# Reading an antibody interface on a glyoxalase-like protein

The starting design is an antibody Fv that sits across a loop and the adjoining strand of its target, a bacterial glyoxalase-like domain-containing protein. All structures and binding changes described here are computed, and none has been confirmed by measurement.

Target: MTDSPQPARKPNPARAGVLFYAKDPARLSAFYERILGATVLHADADHRVLKSADTQLIIHAIPEQYSRDIVIASPPKAREEQAIKPFFTVASLEDAERAAEQCGGRAAGPVWPGPGMRVRNFCDPEGNIVHLREMLPG

Starting design: VH: QVQLQQSGPRLVRPSQTLSLTCAISGDSISSSDSVWNWIRQSPSRGLEWLGYTYYNLDEFNDYAVSVKSRITVNPDTSRNQFTLQLNSVTPEDTALYYCARFSFPLPFDYWGQGTLVTVSS VL: QSALTQPASVSGSPGQSITISCTGTSSDIGGNDFVSWYQQHPDKAPKVLLYYVNKRPSGVSSRFSGSKSGNTASLTISGLQAEDQADYHCSSTFKDEAFVFGGGTKLTVL

Predicted starting complex, target first:
Amino acid sequence: MTDSPQPARKPNPARAGVLFYAKDPARLSAFYERILGATVLHADADHRVLKSADTQLIIHAIPEQYSRDIVIASPPKAREEQAIKPFFTVASLEDAERAAEQCGGRAAGPVWPGPGMRVRNFCDPEGNIVHLREMLPG
Amino acid sequence: QVQLQQSGPRLVRPSQTLSLTCAISGDSISSSDSVWNWIRQSPSRGLEWLGYTYYNLDEFNDYAVSVKSRITVNPDTSRNQFTLQLNSVTPEDTALYYCARFSFPLPFDYWGQGTLVTVSS
Amino acid sequence: QSALTQPASVSGSPGQSITISCTGTSSDIGGNDFVSWYQQHPDKAPKVLLYYVNKRPSGVSSRFSGSKSGNTASLTISGLQAEDQADYHCSSTFKDEAFVFGGGTKLTVL
């Protein structure tokens, strides 16, 4: 029987995550911080790294030379075509809706049933559509 | 009490556009809780969901794959109604058409009276 | 395309219980609990009987009950009555945003 000591702390292995390019990284970060209960692992002038219970997010500034001509509607207009729609788990879709409105986003569709869950599309402050899900007790 | 009143032509020629209207009373087309649907019924296919519109600050739509290239469902907030447009119809589109409300967690709880549309020359 | 499979017809005598099956796949019936049932009398729009497999809206008799096992949902009508003679349709979601129906079952009360 080997008596193994507590292993040395390893670098966190690669996990699935989402990288967002944003005109306003601070505002987009605030949205996901509130919606997901995420903590900020790193923040500087160019980007933020957030961690939620399930995933990591990177929010990276679009370089100013490209972003200065981008106009973000209020309330945000959904981006026209998304080939990828990230999903995130939240404690409550209703709380997420209130938090989203406070942070410049909104719900982007009705509540739907899913497998052991309730789901709803949301639009973040930059117009990205994300899929939020609330697990049902079970 | 929610009521859905349908109107529109009952005979449409092949290759033309089928247009139907569903007027809503007792609820709002802009309700954040309500999804507004078109469903059709034929002896050969039974009930067939066609698509919906949902309006909450912006318009959201989805359509059945079988008709997706030909269908549009539009809200009209000023008249509290929504429409179905189905382009390039064929005799296979002959059916009894219903509008219906979906309001999760309830399924389709209110239906229009139905409009039998015949597609023939 | 992912229509749910129902028997074309079932029959029963007054007072009996009957069960109507609705079979799909792991992508619809097997993948979620949002299964609903509708009753349709001749020349009338469908009326919701059950949702979330076995929940009854206000005003629906407790003689109607539902269950689900694997990819098959079931509607049971106990104490069969003449007015139960109608068409019965099941429905589920295929994805988060789409709906599918069964082909319908004609119930005859003998």

Numbering runs sequentially along each chain, without an antibody numbering scheme. Binder residues are labelled heavy-chain or light-chain.

Target W112 lies in the middle of the site, surrounded by heavy-chain V35, Y52, F102 and F104 and light-chain F99. The second heavy-chain binding loop, CDR-H2, follows the target loop from R106 to P110, while light-chain F34 rests against target P113. Each mutant is built on the best design so far, the current lead, and compared with it.

## Around target R106 and the W112 strand

The first mutant combines heavy-chain L57W with light-chain F99Y. The original leucine lies against target R106, and the phenylalanine against target W112. Carrying both substitutions, the binder is predicted to be weaker than the current lead. It has no reliable modelled placement, so contacts cannot explain the loss or assign it to either change.

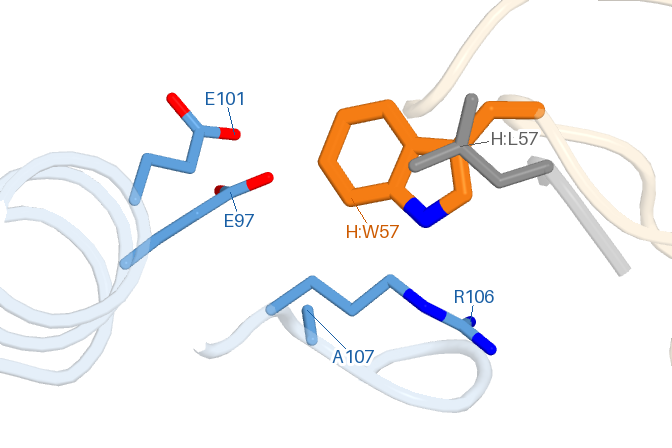
Heavy-chain L57W, with the old side chain in gray, the new one in orange, and target E97, E101, R106 and A107 in blue. Each close-up shows one of several predicted models, with close polar atoms joined by dashes; a bond that most other predictions lack is treated as absent in the text.

Next, heavy-chain L57I comes with heavy-chain F104T, which replaces a ring spanning target V111, W112, P113 and R118. This variant is also expected to be a weaker binder than the current lead, and its position is uncertain. Threonine may be too small to replace the ring, though the change beside target R106 could matter too.

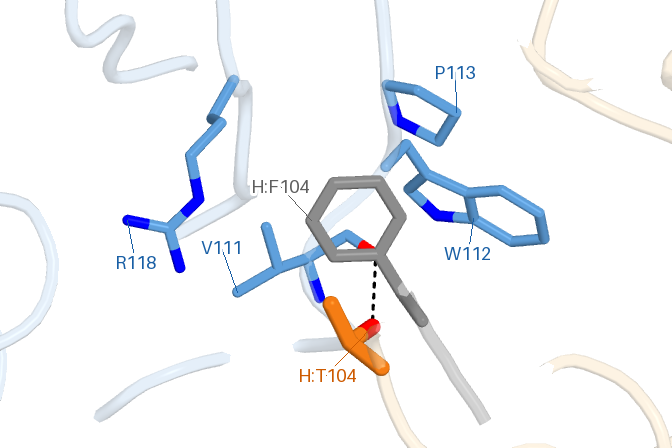
Heavy-chain F104T beside target V111, W112, P113 and R118.

Light-chain T93L changes a threonine that only grazes target P113. Predicted binding far surpasses that of the current lead, and the substitution is carried forward. The leucine settles against target P113, and heavy-chain F102 now reaches that proline as well. Fuller nonpolar contact plausibly helps in this particular version of the interface.

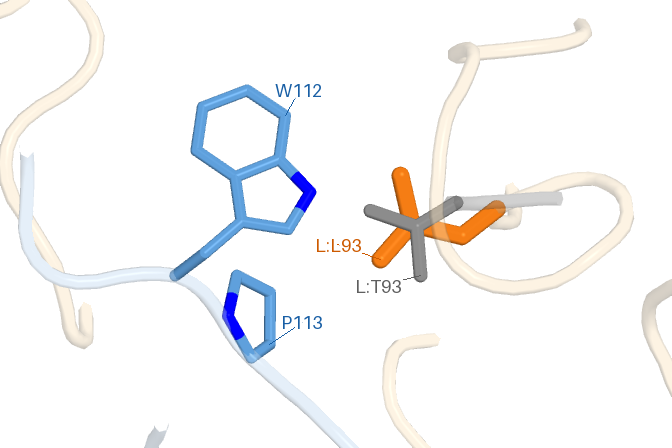
Light-chain T93L beside target W112 and P113.

## The heavy chain facing target P110 and R120

Heavy-chain Y54L replaces a tyrosine that covers target G109 and P110 and hydrogen-bonds to target R120. Bearing this substitution, the binder is predicted to bind much less strongly than the current lead. No dependable pose emerges, but a flat ring may suit this glycine-proline surface better than a branched side chain.

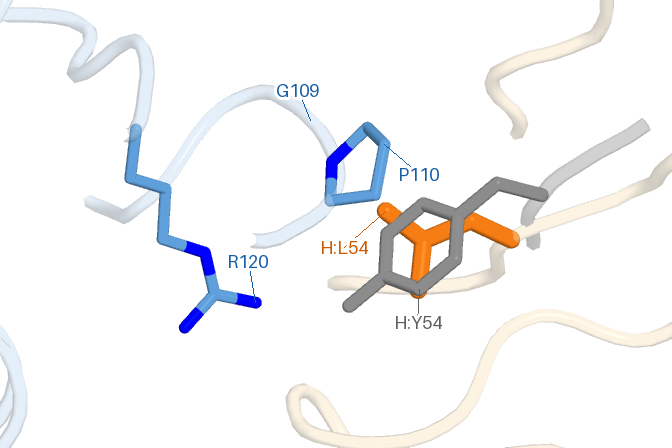
Heavy-chain Y54L near target G109, P110 and R120.

Heavy-chain S32K and F104Y arrive together. The serine brushes target R120, while the phenylalanine covers target V111, W112, P113 and R118. In the prediction, this mutant binds more strongly than the current lead, so both substitutions stay.

The lysine forms a salt bridge with target E97, and its backbone hydrogen-bonds to target R120, although heavy-chain Y54 loses its own bond to that arginine. The new tyrosine keeps the old ring's partners. Charge pairing with the target's acidic helix is a plausible benefit, but neither substitution can take sole credit.

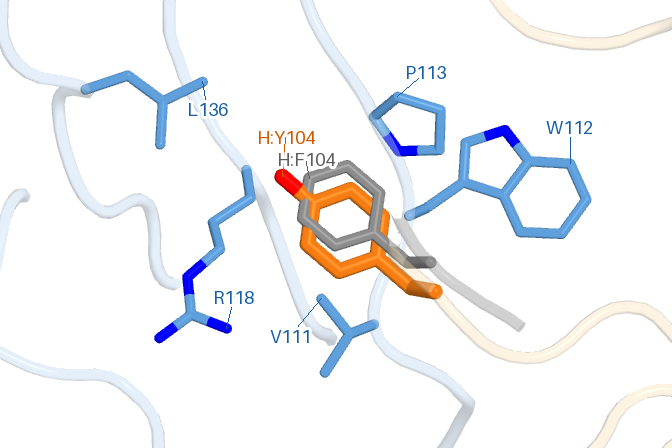
Heavy-chain F104Y among target V111, W112, P113, R118 and L136.

Heavy-chain Y54L is now tried in this new setting, where the tyrosine touches target G109 and P110 without the hydrogen bond. With leucine here, the binder is expected to be weaker than the current lead. Leucine reaches the same residues, but heavy-chain D33 ends up near the like-charged target E97. Since the tyrosine has no hydrogen bond to lose here, the result suggests that its shape matters.

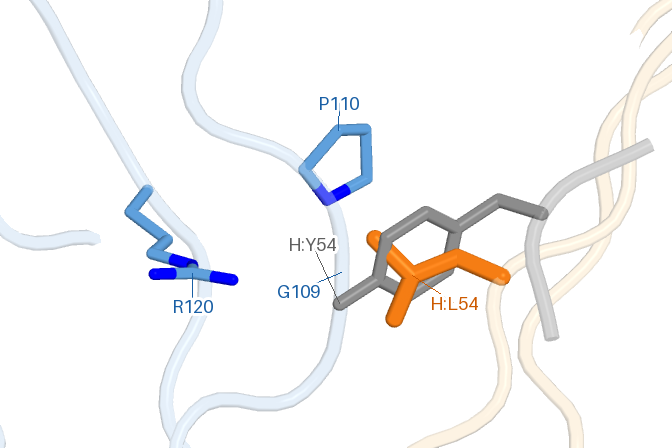
Heavy-chain Y54L with target G109, P110 and R120.

Heavy-chain N56P replaces an asparagine in faint contact with target R106. The variant is a weaker predicted binder than the current lead. Proline makes no lasting target contact, and heavy-chain K32 loses its packing against target E97, even as heavy-chain Y54 regains its bond to target R120. Proline's restricted backbone may suit this loop poorly.

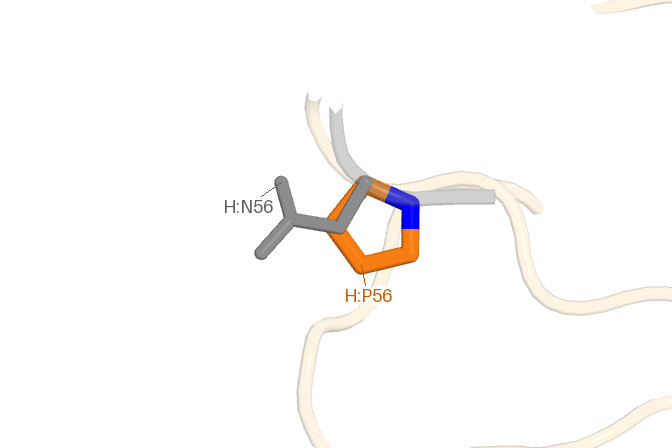
Heavy-chain N56P, with no target residue close enough to be drawn.

## Either side of target W112

Heavy-chain Y104V is paired with light-chain L93F. The tyrosine spans target V111, W112, P113 and R118, and the leucine meets target P113. Computed binding trails that of the current lead by a wide margin. Valine retains only target V111, the phenylalanine hardly reaches target P113, and the binder shifts. Lost coverage of the strand probably contributes, though the two effects cannot be separated.

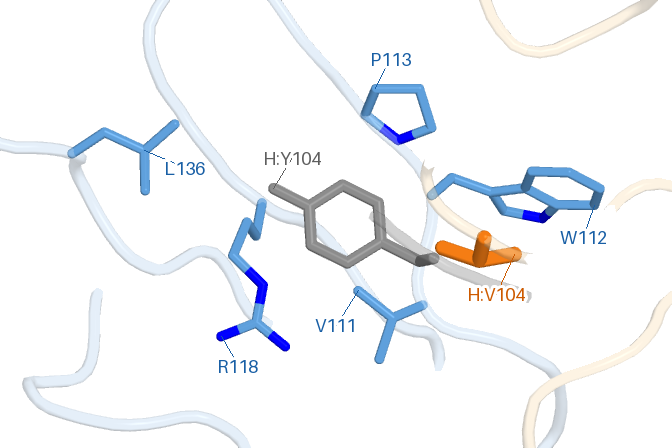
Heavy-chain Y104V among target V111, W112, P113, R118 and L136.

Light-chain L93T restores the starting threonine in place of the leucine lying against target P113. Bearing this substitution, the binder is predicted to bind more strongly, and it becomes the current lead.

Threonine again only skims the proline, but contacts change elsewhere. Heavy-chain K32 switches its salt bridge from target E97 to E101. Heavy-chain Y54 gains target A108 and recovers its bond to target R120, while heavy-chain D58 loses its bridge to target R106. Leucine is thus favored before the heavy-chain S32K and F104Y pair, and threonine after it. The preference at this light-chain position may depend on how the whole Fv sits.

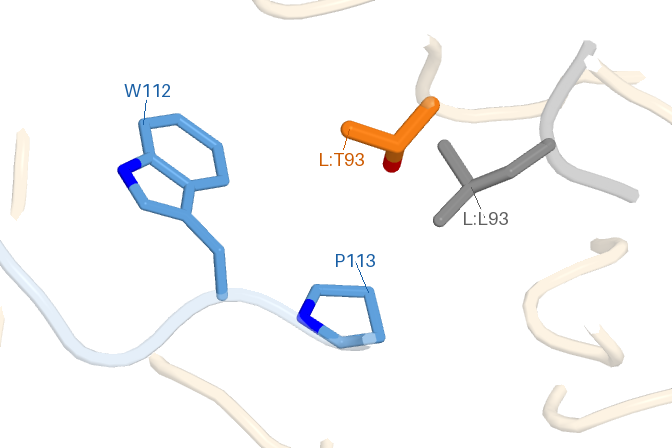
Light-chain L93T beside target W112 and P113.

Heavy-chain V35I enlarges a valine that now rests on target P110. When binding is modelled, this mutant binds less strongly than the current lead. Isoleucine adds contact with target W112, but light-chain N32 loses target G114 and P115. Extra bulk near the center may hold the edge of the interface away.

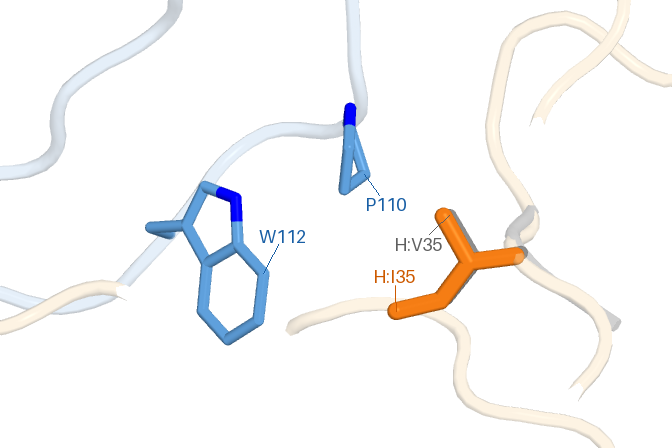
Heavy-chain V35I beside target P110 and W112.

## CDR-H2 and CDR-H3 along the target surface

Heavy-chain L57T replaces a leucine nestled against target P75 and R106. Carrying threonine, the binder is predicted to be weaker than the current lead. The shorter side chain finds no stable partner, the Fv moves, and heavy-chain K32 swaps target E101 for E97. Leucine's reach probably lets it meet the proline and the nonpolar stem of the arginine.

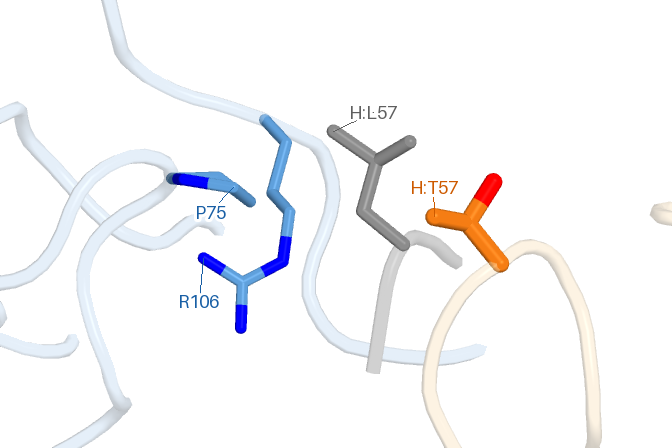
Heavy-chain L57T near target P75 and R106.

Heavy-chain F60R and Y104F alter two aromatic residues, the first touching target A78, R106 and A108, the second target V111, W112, P113 and R118. This variant is computed to be a much weaker binder than the current lead. The phenylalanine preserves the tyrosine's contacts, whereas the arginine just brushes target A108. That points toward heavy-chain F60R, which may trade packing for an unwelcome positive charge near target R106, but the pairing leaves this unproven.

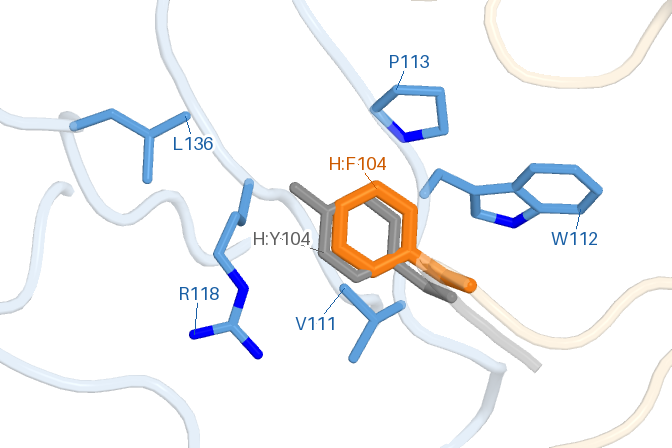
Heavy-chain Y104F among target V111, W112, P113, R118 and L136.

Heavy-chain F102R comes with light-chain Y52F. The original phenylalanine lies against target W112, and the tyrosine has only glancing contact with target P113. Predicted binding falls far behind that of the current lead. The arginine keeps target W112 and hydrogen-bonds to the backbone of target V111, and the new phenylalanine meets target P113. However, the binder shifts, and heavy-chain K32 loses its links to target E101 and R120. A charge in the aromatic center may be costly, although either substitution could contribute.

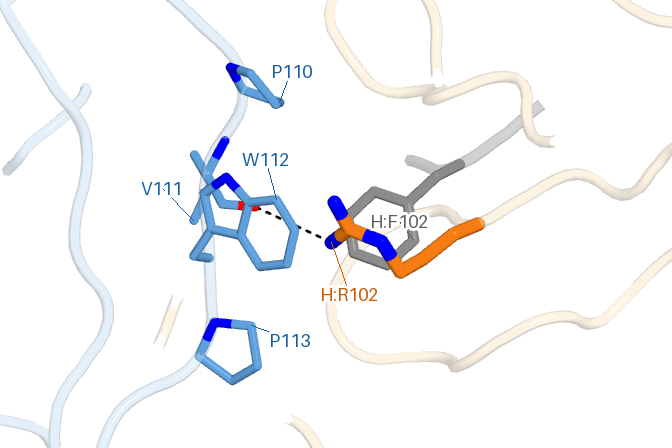
Heavy-chain F102R near target P110, V111, W112 and P113.

Heavy-chain F60V changes only the ring that touches target A78, R106 and A108. With this substitution, the binder is expected to hold the target less strongly than the current lead does. Valine makes no persistent contact, and heavy-chain Y54 loses target A108 and its bond to target R120. New salt bridges elsewhere, including heavy-chain D33 with target R120, apparently cannot make up for the ring's reach.

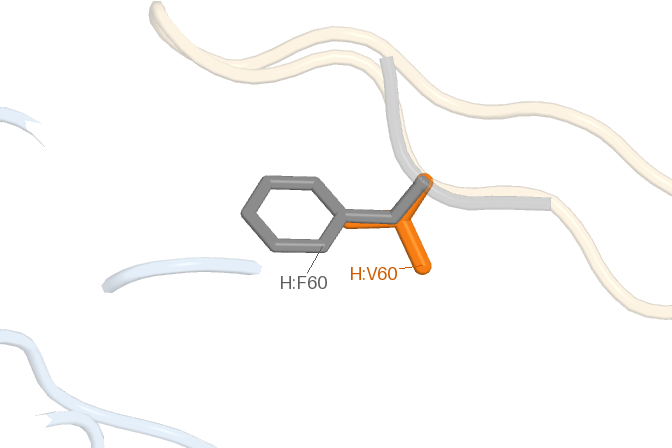
Heavy-chain F60V, with the old binder laid onto the new pose and no target residue close enough to be drawn.

Heavy-chain Y54D replaces the tyrosine that now covers target A108, G109 and P110 and bonds to target R120. Assessed computationally, the mutant binds far less strongly than the current lead, and it cannot be placed with confidence. Aspartate could in principle pair with the arginine, but this result and both leucine mutants suggest that the loop favors a broad ring.

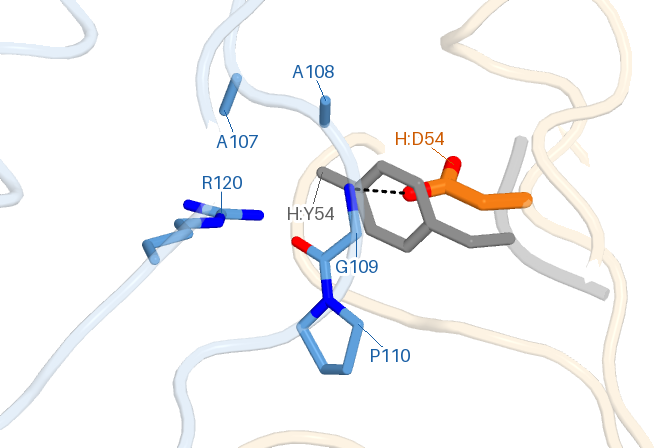
Heavy-chain Y54D near target A107, A108, G109, P110 and R120.

Heavy-chain Y104E puts glutamate in place of the ring over target V111, W112, P113 and R118. Carrying it, the binder is predicted to be weaker than the current lead. Glutamate keeps only target V111 and gains no salt bridge with target R118. As with the valine mutant, reduced coverage of the strand is a likely cost.

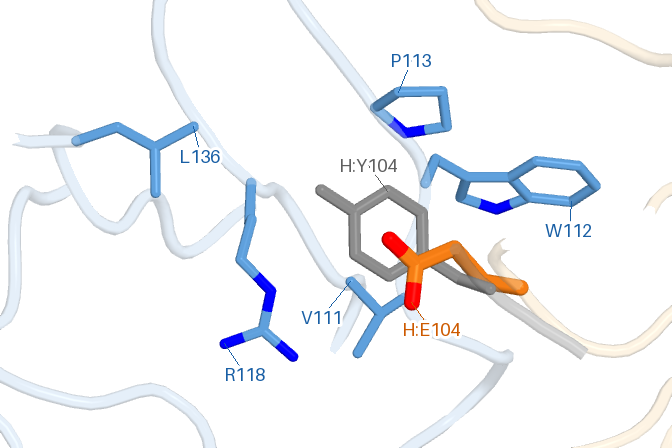
Heavy-chain Y104E among target V111, W112, P113, R118 and L136.

Heavy-chain N56D changes an asparagine that now lies against target R106, bonds to it through its own backbone, and hydrogen-bonds to the backbone of target A107. The variant is a far weaker predicted binder than the current lead. Those contacts disappear, and the aspartate sits close to target E97. The two side chains are nearly the same shape, so charge repulsion and the loss of the amide's hydrogen-bond donor are the likely causes.

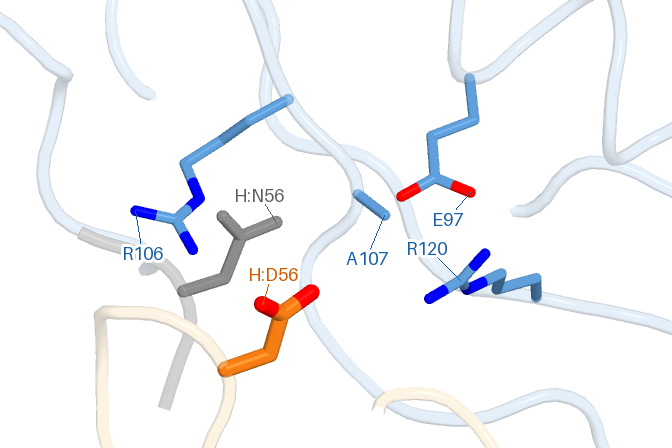
Heavy-chain N56D near target E97, R106, A107 and R120.

## The whole interface

The best design overall carries heavy-chain S32K and F104Y, with light-chain position 93 back at threonine. It is predicted to bind far more strongly than the starting design, and its interface is modelled with confidence.

Final design: VH: QVQLQQSGPRLVRPSQTLSLTCAISGDSISSKDSVWNWIRQSPSRGLEWLGYTYYNLDEFNDYAVSVKSRITVNPDTSRNQFTLQLNSVTPEDTALYYCARFSYPLPFDYWGQGTLVTVSS VL: QSALTQPASVSGSPGQSITISCTGTSSDIGGNDFVSWYQQHPDKAPKVLLYYVNKRPSGVSSRFSGSKSGNTASLTISGLQAEDQADYHCSSTFKDEAFVFGGGTKLTVL

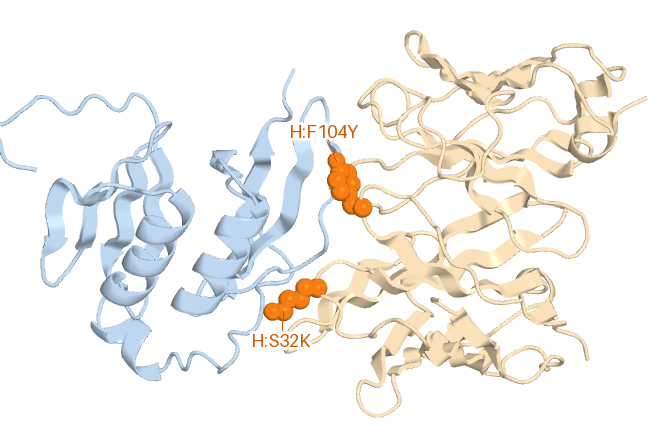
The final complex, with the target in pale blue, the binder in pale orange, and side chains that differ from the start as orange spheres.

## What this target wants

The predictions favor broad aromatic coverage of the target from A108 to P113. That means tyrosine at heavy-chain 54, phenylalanine at heavy-chain 60 and a ring at heavy-chain 104, where tyrosine and phenylalanine are never compared in isolation. Heavy-chain Y52 and F102 and light-chain F99 surround target W112. Beside them, valine is preferred to isoleucine at heavy-chain 35, and leucine at heavy-chain 57 reaches target P75 and R106.

Around this center, the favored design matches polar partners. Heavy-chain K32 pairs with target E101, heavy-chain D58 with target K77, and light-chain D96 with target K85. Heavy-chain N56 offers a neutral amide to the backbone of target A107.

The predictions argue against replacing the rings with small or charged side chains, and against aspartate or proline at heavy-chain 56. They also favor revisiting earlier choices as the interface changes: at light-chain 93, the preferred side chain depends on what the heavy chain carries.